Interviewer: What surface does this minibinder cover on its target, the ACP synthase from Cyanobacteriota?

The target sequence is: MLHQQIKGLGLDIIPIHRIARIVDRYDGETLNLIFTAKEIERCQSAKDSHQYYAICFATKEAVSKALGTGLVDIDWNDIEAEITPQSLIIHLYNQASYQAKKRDIQNWSANWCNWNQHILVQVIAL

The starting binder is: DEIEEVVKKKDESQKEIPPETLEEIGKIVEEPTEEGLIKAAEILAELVKKNPYVNPMKVVLDIALEKGFSEEEIEKLAMSFLKAQVKYQQRKAQ

Predicted complex (target, then binder):
Amino acid sequence: MLHQQIKGLGLDIIPIHRIARIVDRYDGETLNLIFTAKEIERCQSAKDSHQYYAICFATKEAVSKALGTGLVDIDWNDIEAEITPQSLIIHLYNQASYQAKKRDIQNWSANWCNWNQHILVQVIAL
Amino acid sequence: DEIEEVVKKKDESQKEIPPETLEEIGKIVEEPTEEGLIKAAEILAELVKKNPYVNPMKVVLDIALEKGFSEEEIEKLAMSFLKAQVKYQQRKAQ
């Protein structure tokens, strides 16, 4: 896996309660400015939806850092997290996909953990 | 659901780490150097082979929290440890 050239590293740590406030305050149309429809559907079906939303949110931050762009020039929902029992799968669209292509990023290694009422996400662009 | 069961196993596995291992990692975390963090990555990678539910980053950050690290210090340590994990894996692959 890591015999490939590393093109970027990103990490984000976020309090779950911060995300809980956002999710509880706003309707689905407004949440769709941040989260993809697939993310919302998957998170709403989860037993601990706030934790899963926090994972998705932290993934967008971590990926934007690994890309070196931040989220100023990339829409939040151009970066999609698919949470699996063992890992994270990252899907990029539009400008996020374009920026990854410019940096010759061909794959992502990503994972998450729950720590101290926070979500930590780490990503490696390969 | 499968994801919740994995989360529970990860939490349980963190409690099974030998105290002497936690003490060794703790010394490294207290005054982290690049080579120290690479050693910590090696130690924790070996634990993952025995129990794949151990999460090395969670171990490191739990220790930092116990030692009273500030939020800023924890974020810096997390990035430094991520880089050390990558460097350990690159050395192992050679």

Designer: Mostly strands and neighboring loops. Binder helix 1 lies against target Y52, P85 and W112, helix 4 against target N114, W115 and L120, and helix 5 over target L11, Q122 and I124. All structures and binding outcomes here are computed predictions, not measurements.

Interviewer: Does M79F, in binder helix 5, damage the interface?

Designer: No, predicted binding holds. Methionine only grazes target L11, while phenylalanine rests against target L9. The exchange brings no clear advantage, so the starting design stays.

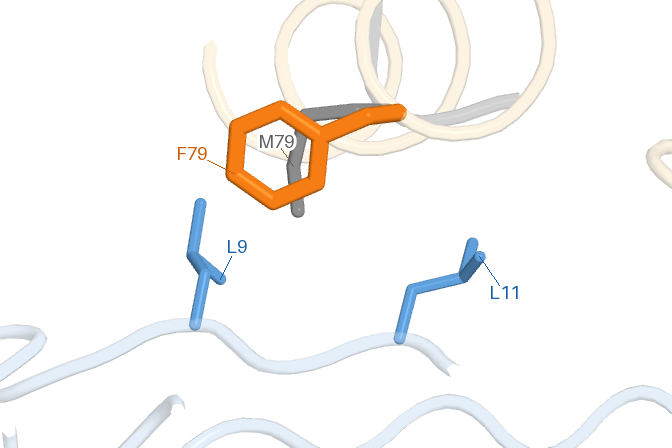
M79F beside target L9 and L11, with the old side chain gray, the new one orange and target residues blue. These views use one predicted model apiece and draw its polar contacts as dashes; some don't hold up in repeat predictions, and the text doesn't count them.

Interviewer: How does L82V look for binding?

Designer: Poor; predicted binding deteriorates. This helix 5 leucine touches target L11 and Q122, whereas valine touches L9 and L11. Its shorter reach may be the problem, and leucine stays.

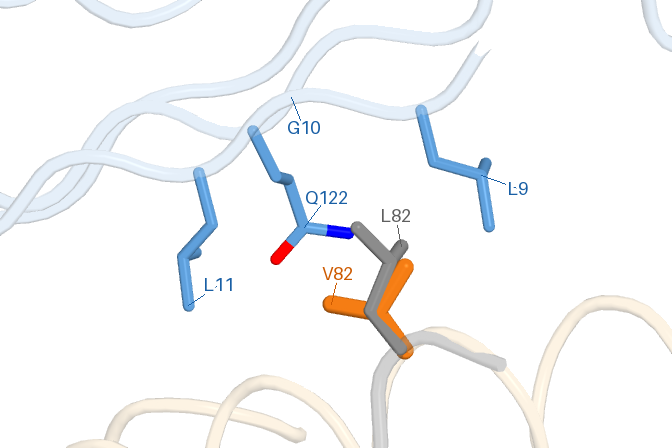
L82V with target L9, G10, L11 and Q122.

Interviewer: Does binding survive E2Y/L61K intact?

Designer: No, it is predicted to weaken greatly. Originally, binder E2 in helix 1 brushes target P85, while L61 in helix 4 lies against target W115 and hydrogen-bonds to it through the backbone. The mutant cannot be placed reliably, so its contacts are unknown. A charge replacing that leucine could be costly, but neither edit is isolated, and both are dropped.

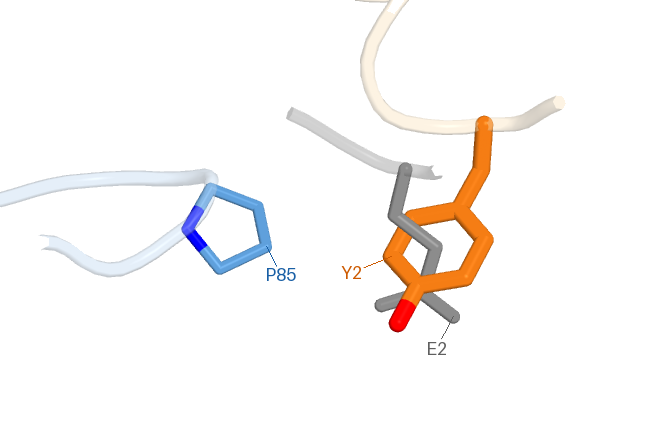
E2Y near target P85, with the mutant laid onto the earlier design's pose.

Interviewer: Is the I3R mutant predicted to be the better binder?

Designer: No, comparable. In helix 1, isoleucine nestles among target Y52, I83, T84 and P85, while arginine finds no lasting partner. The contacts don't explain why that loss is tolerated. Isoleucine stays.

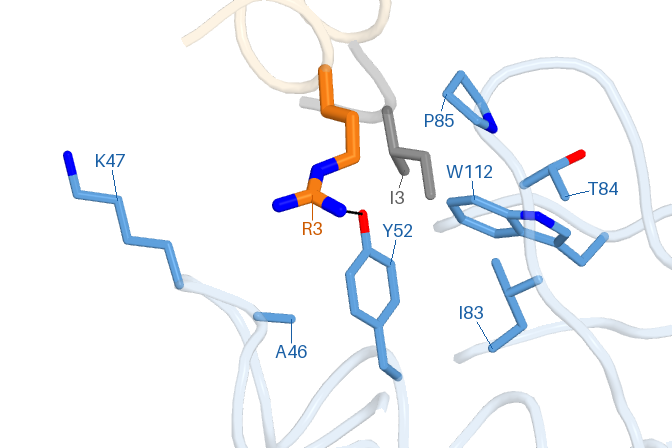
I3R with target residues including Y52, I83, T84 and P85.

Interviewer: Is M57I/Q89N a stronger binder than the best design so far?

Designer: No, it is predicted weaker. In helix 4, isoleucine keeps methionine's contact with target L120, but in helix 5 the shorter asparagine loses glutamine's contact with target L2. Either edit could be responsible, and neither is kept.

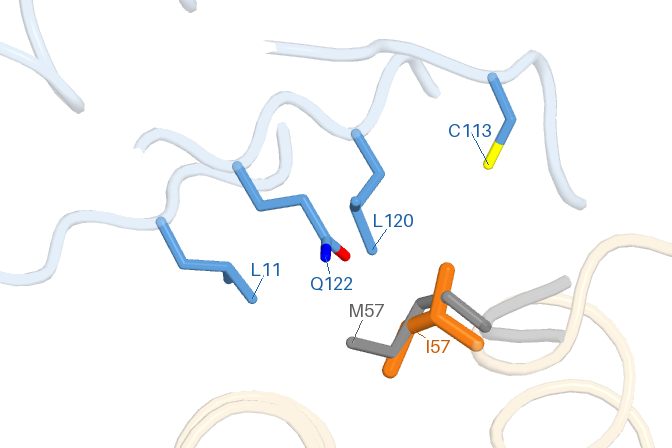
M57I with target L11, C113, L120 and Q122.

Interviewer: Does E2V/D62T outperform the best design so far?

Designer: Yes, it is predicted to bind better, and both edits carry forward. Valine settles against target P85, which glutamate only skimmed. In helix 4, threonine preserves aspartate's hydrogen bond to target W115, and binder K58 gains one to target N114. A nonpolar neighbor plausibly suits the proline ring, but the edits share the credit.

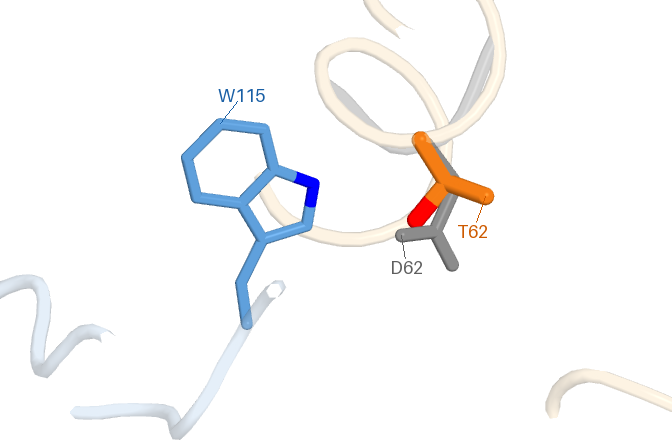
D62T beside target W115.

Interviewer: Can you tell me whether L61V/V86F damages the interface?

Designer: Yes, binding is expected to suffer. Binder V61 still touches target W115 but lacks leucine's backbone hydrogen bond. In helix 5, F86 keeps valine's contact with target I6 and loses I124. Binder E75 also gains a salt bridge to target K65 while approaching the like-charged target D12. The cause is unclear, and both edits are dropped.

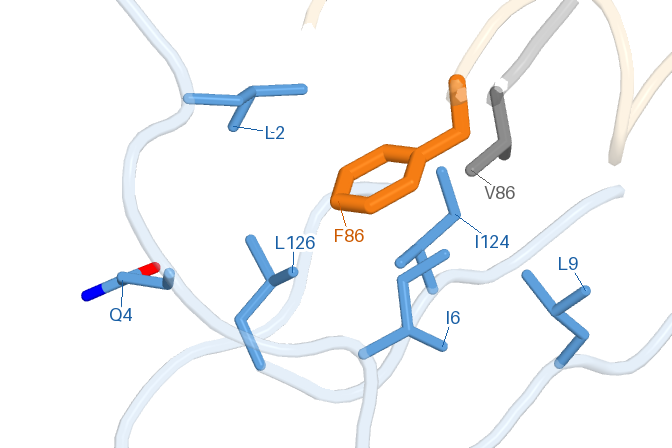
V86F with target residues including L2, I6, L9 and I124.

Interviewer: How does V6Y/V54I look?

Designer: Poor; modelled binding declines, so neither edit stays. Binder V6 in helix 1 sits against target P85 and W112, whereas tyrosine touches P85 and Q86. Binder loop position 54 makes no stable contact either way. Tyrosine may be too bulky to fit beside the tryptophan, though its effect isn't isolated.

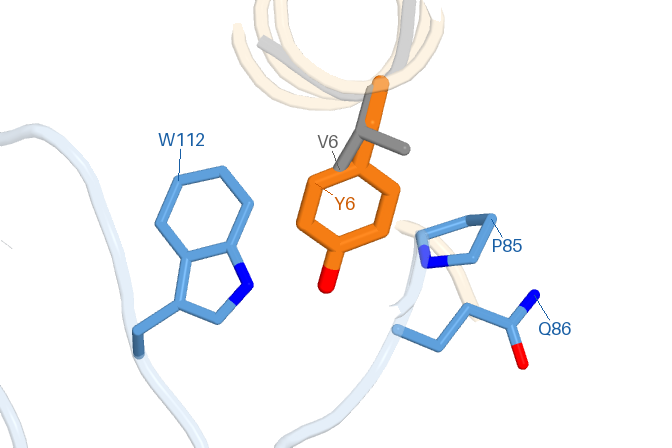
V6Y with target P85, Q86 and W112.

Interviewer: Does binding survive V7I intact?

Designer: Yes, it is predicted to stay about the same. Both side chains reach from helix 1 to target W112 and N114, so the extra carbon seems to add little. Valine stays.

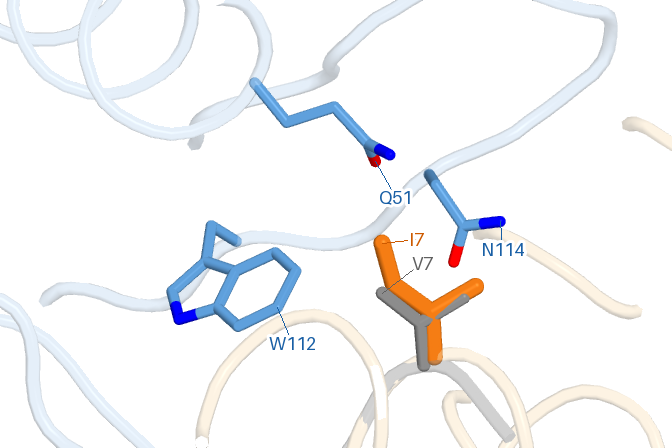
V7I with target Q51, W112 and N114.

Interviewer: Is L82F predicted to be the better binder here?

Designer: Yes, far better, and it carries forward. Phenylalanine keeps leucine's contacts with target L11 and Q122 and adds L9 and I124. Nearby, binder M79 meets target L11, and binder Q85 hydrogen-bonds to target Q122. The broad ring probably covers this largely hydrophobic strand surface more fully than leucine or valine can.

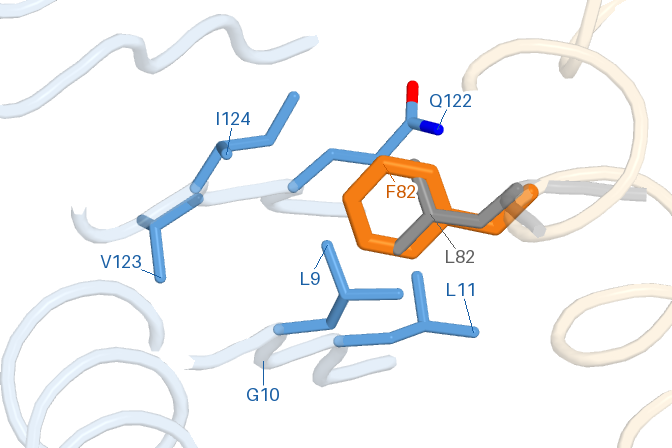
L82F with target residues including L9, L11, Q122 and I124.

Interviewer: Is K58T stronger than the best design so far?

Designer: No, it is predicted to be much weaker. From helix 4, lysine hydrogen-bonds to the backbone and side chain of target N114 and leans on W115. Threonine touches target C113 and W115 but makes neither bond, probably because it is too short. Lysine stays.

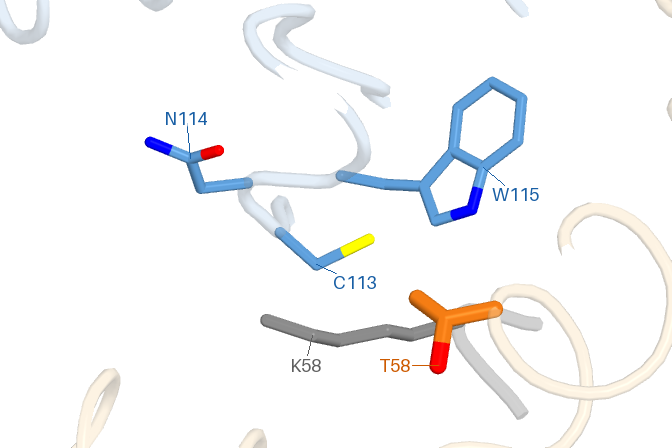
K58T with target C113, N114 and W115.

Interviewer: Does Q85N outperform the best design so far?

Designer: No, it underperforms in the predictions. Glutamine in helix 5 hydrogen-bonds to target Q122, while asparagine has no consistent contact. It offers the same amide on a chain one carbon shorter, which suggests that reach matters. Glutamine is retained.

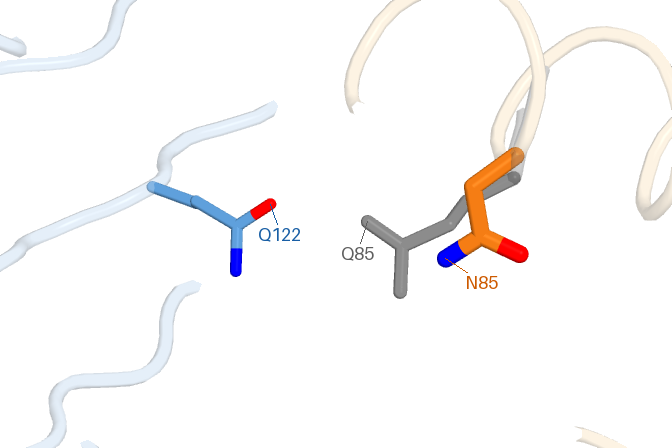
Q85N beside target Q122.

Interviewer: Does V6A damage the interface?

Designer: No, it benefits predicted binding and is kept. Alanine retains valine's contacts with target P85 and W112. Binder I3 gains contact with target T84, and binder K10 touches target C113 and hydrogen-bonds to the backbone of target P85. A smaller side chain may let helix 1 seat better, even though binder K58 loses its bond to the side chain of target N114.

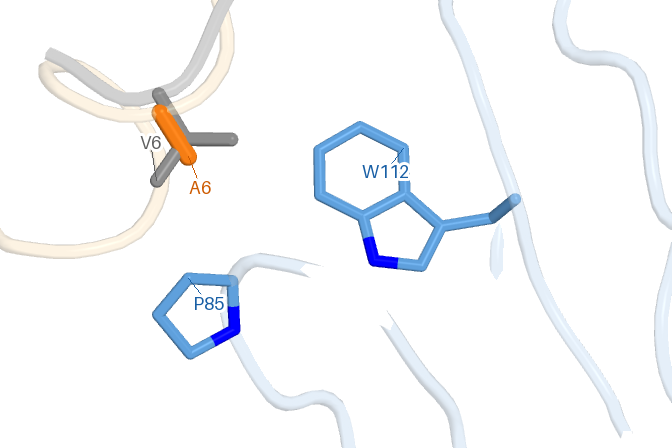
V6A with target P85 and W112.

Interviewer: How does T62Y look for binding?

Designer: Very poor; predicted binding falls sharply. Tyrosine lies against target W115 but loses the hydrogen bond that threonine and aspartate both make. Helix 1 also sheds contacts with target Y52, I83 and W112, so the large ring may displace the binder. Threonine stays.

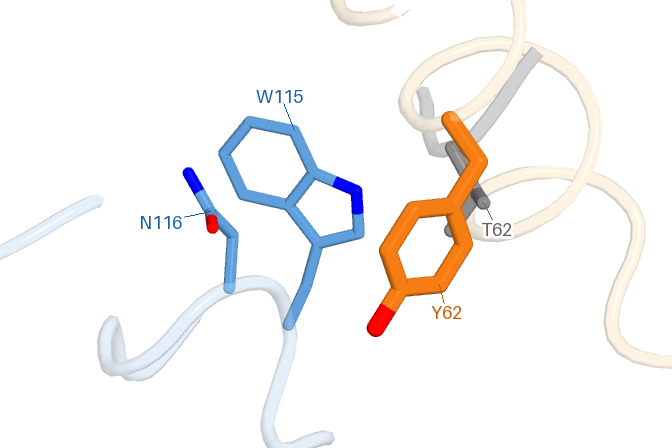
T62Y with target W115 and N116.

Interviewer: Does binding survive K58E intact?

Designer: No, it is predicted to weaken greatly, and the edit is dropped. Glutamate still touches target W115 but loses lysine's bond to the backbone of target N114. Lysine can donate a hydrogen bond to a backbone carbonyl, which a carboxylate cannot. Threonine loses this bond too, suggesting that it matters.

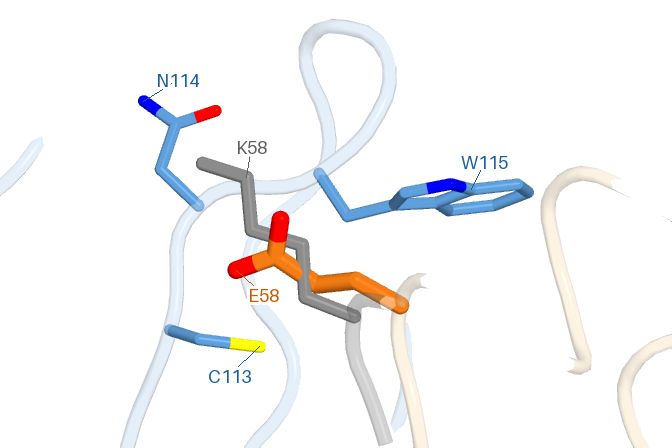
K58E with target C113, N114 and W115.

Interviewer: Is the F82L mutant predicted to bind better?

Designer: No, worse, so phenylalanine stays. Leucine keeps target Q122 but gives up L9, L11 and I124. This reversal supports the idea that the ring's wider coverage is valuable.

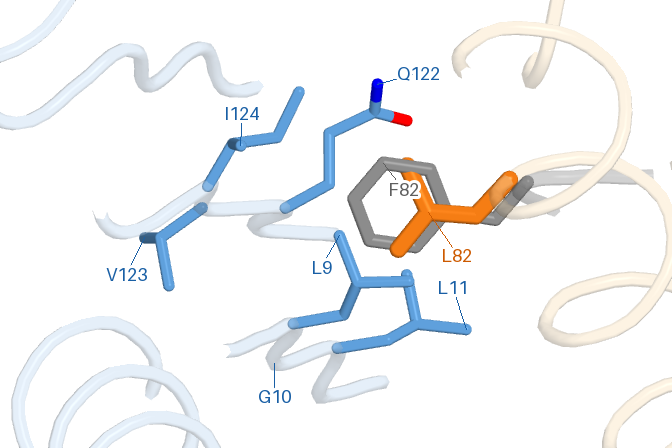
F82L with target residues including L9, L11, Q122 and I124.

Interviewer: Which design is best overall?

Designer: The one carrying E2V/V6A/D62T/L82F. It is predicted to bind far better than the start, with a confidently modelled interface.

Its sequence is: DVIEEAVKKKDESQKEIPPETLEEIGKIVEEPTEEGLIKAAEILAELVKKNPYVNPMKVVLTIALEKGFSEEEIEKLAMSFFKAQVKYQQRKAQ

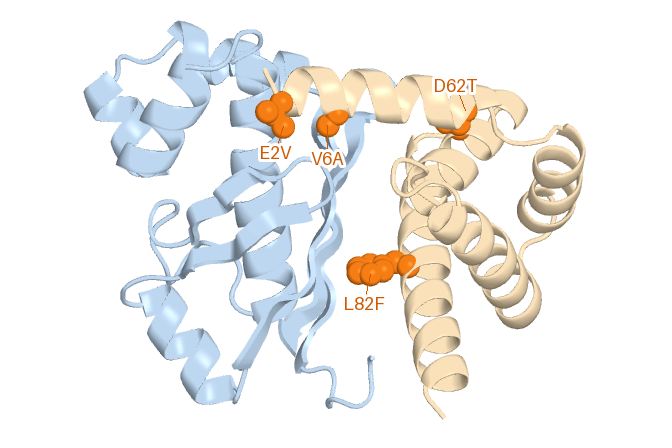
The whole final complex, with the target pale blue, the binder pale orange and side chains that differ from the start as orange spheres.

Interviewer: What does this target want from a binder?

Designer: On helix 5, the predictions favor phenylalanine at 82, spread over target L9, L11, Q122 and I124, and glutamine at 85, long enough to bond to target Q122. On helix 4, they favor lysine at 58 for the backbone of target N114 and a compact hydrogen-bonding residue at 62 for target W115. Leucine at binder 61 also seems worth keeping, though that evidence comes from paired edits.

On helix 1, they favor alanine at 6 against target P85 and W112, and possibly valine at 2, whose gain appears only alongside D62T. Binder positions 3, 7 and 79 tolerate the replacements tried. The predictions argue against bulky rings at binder 62 and probably 6, shorter side chains at 58, 82 and 85, and a negative charge at 58.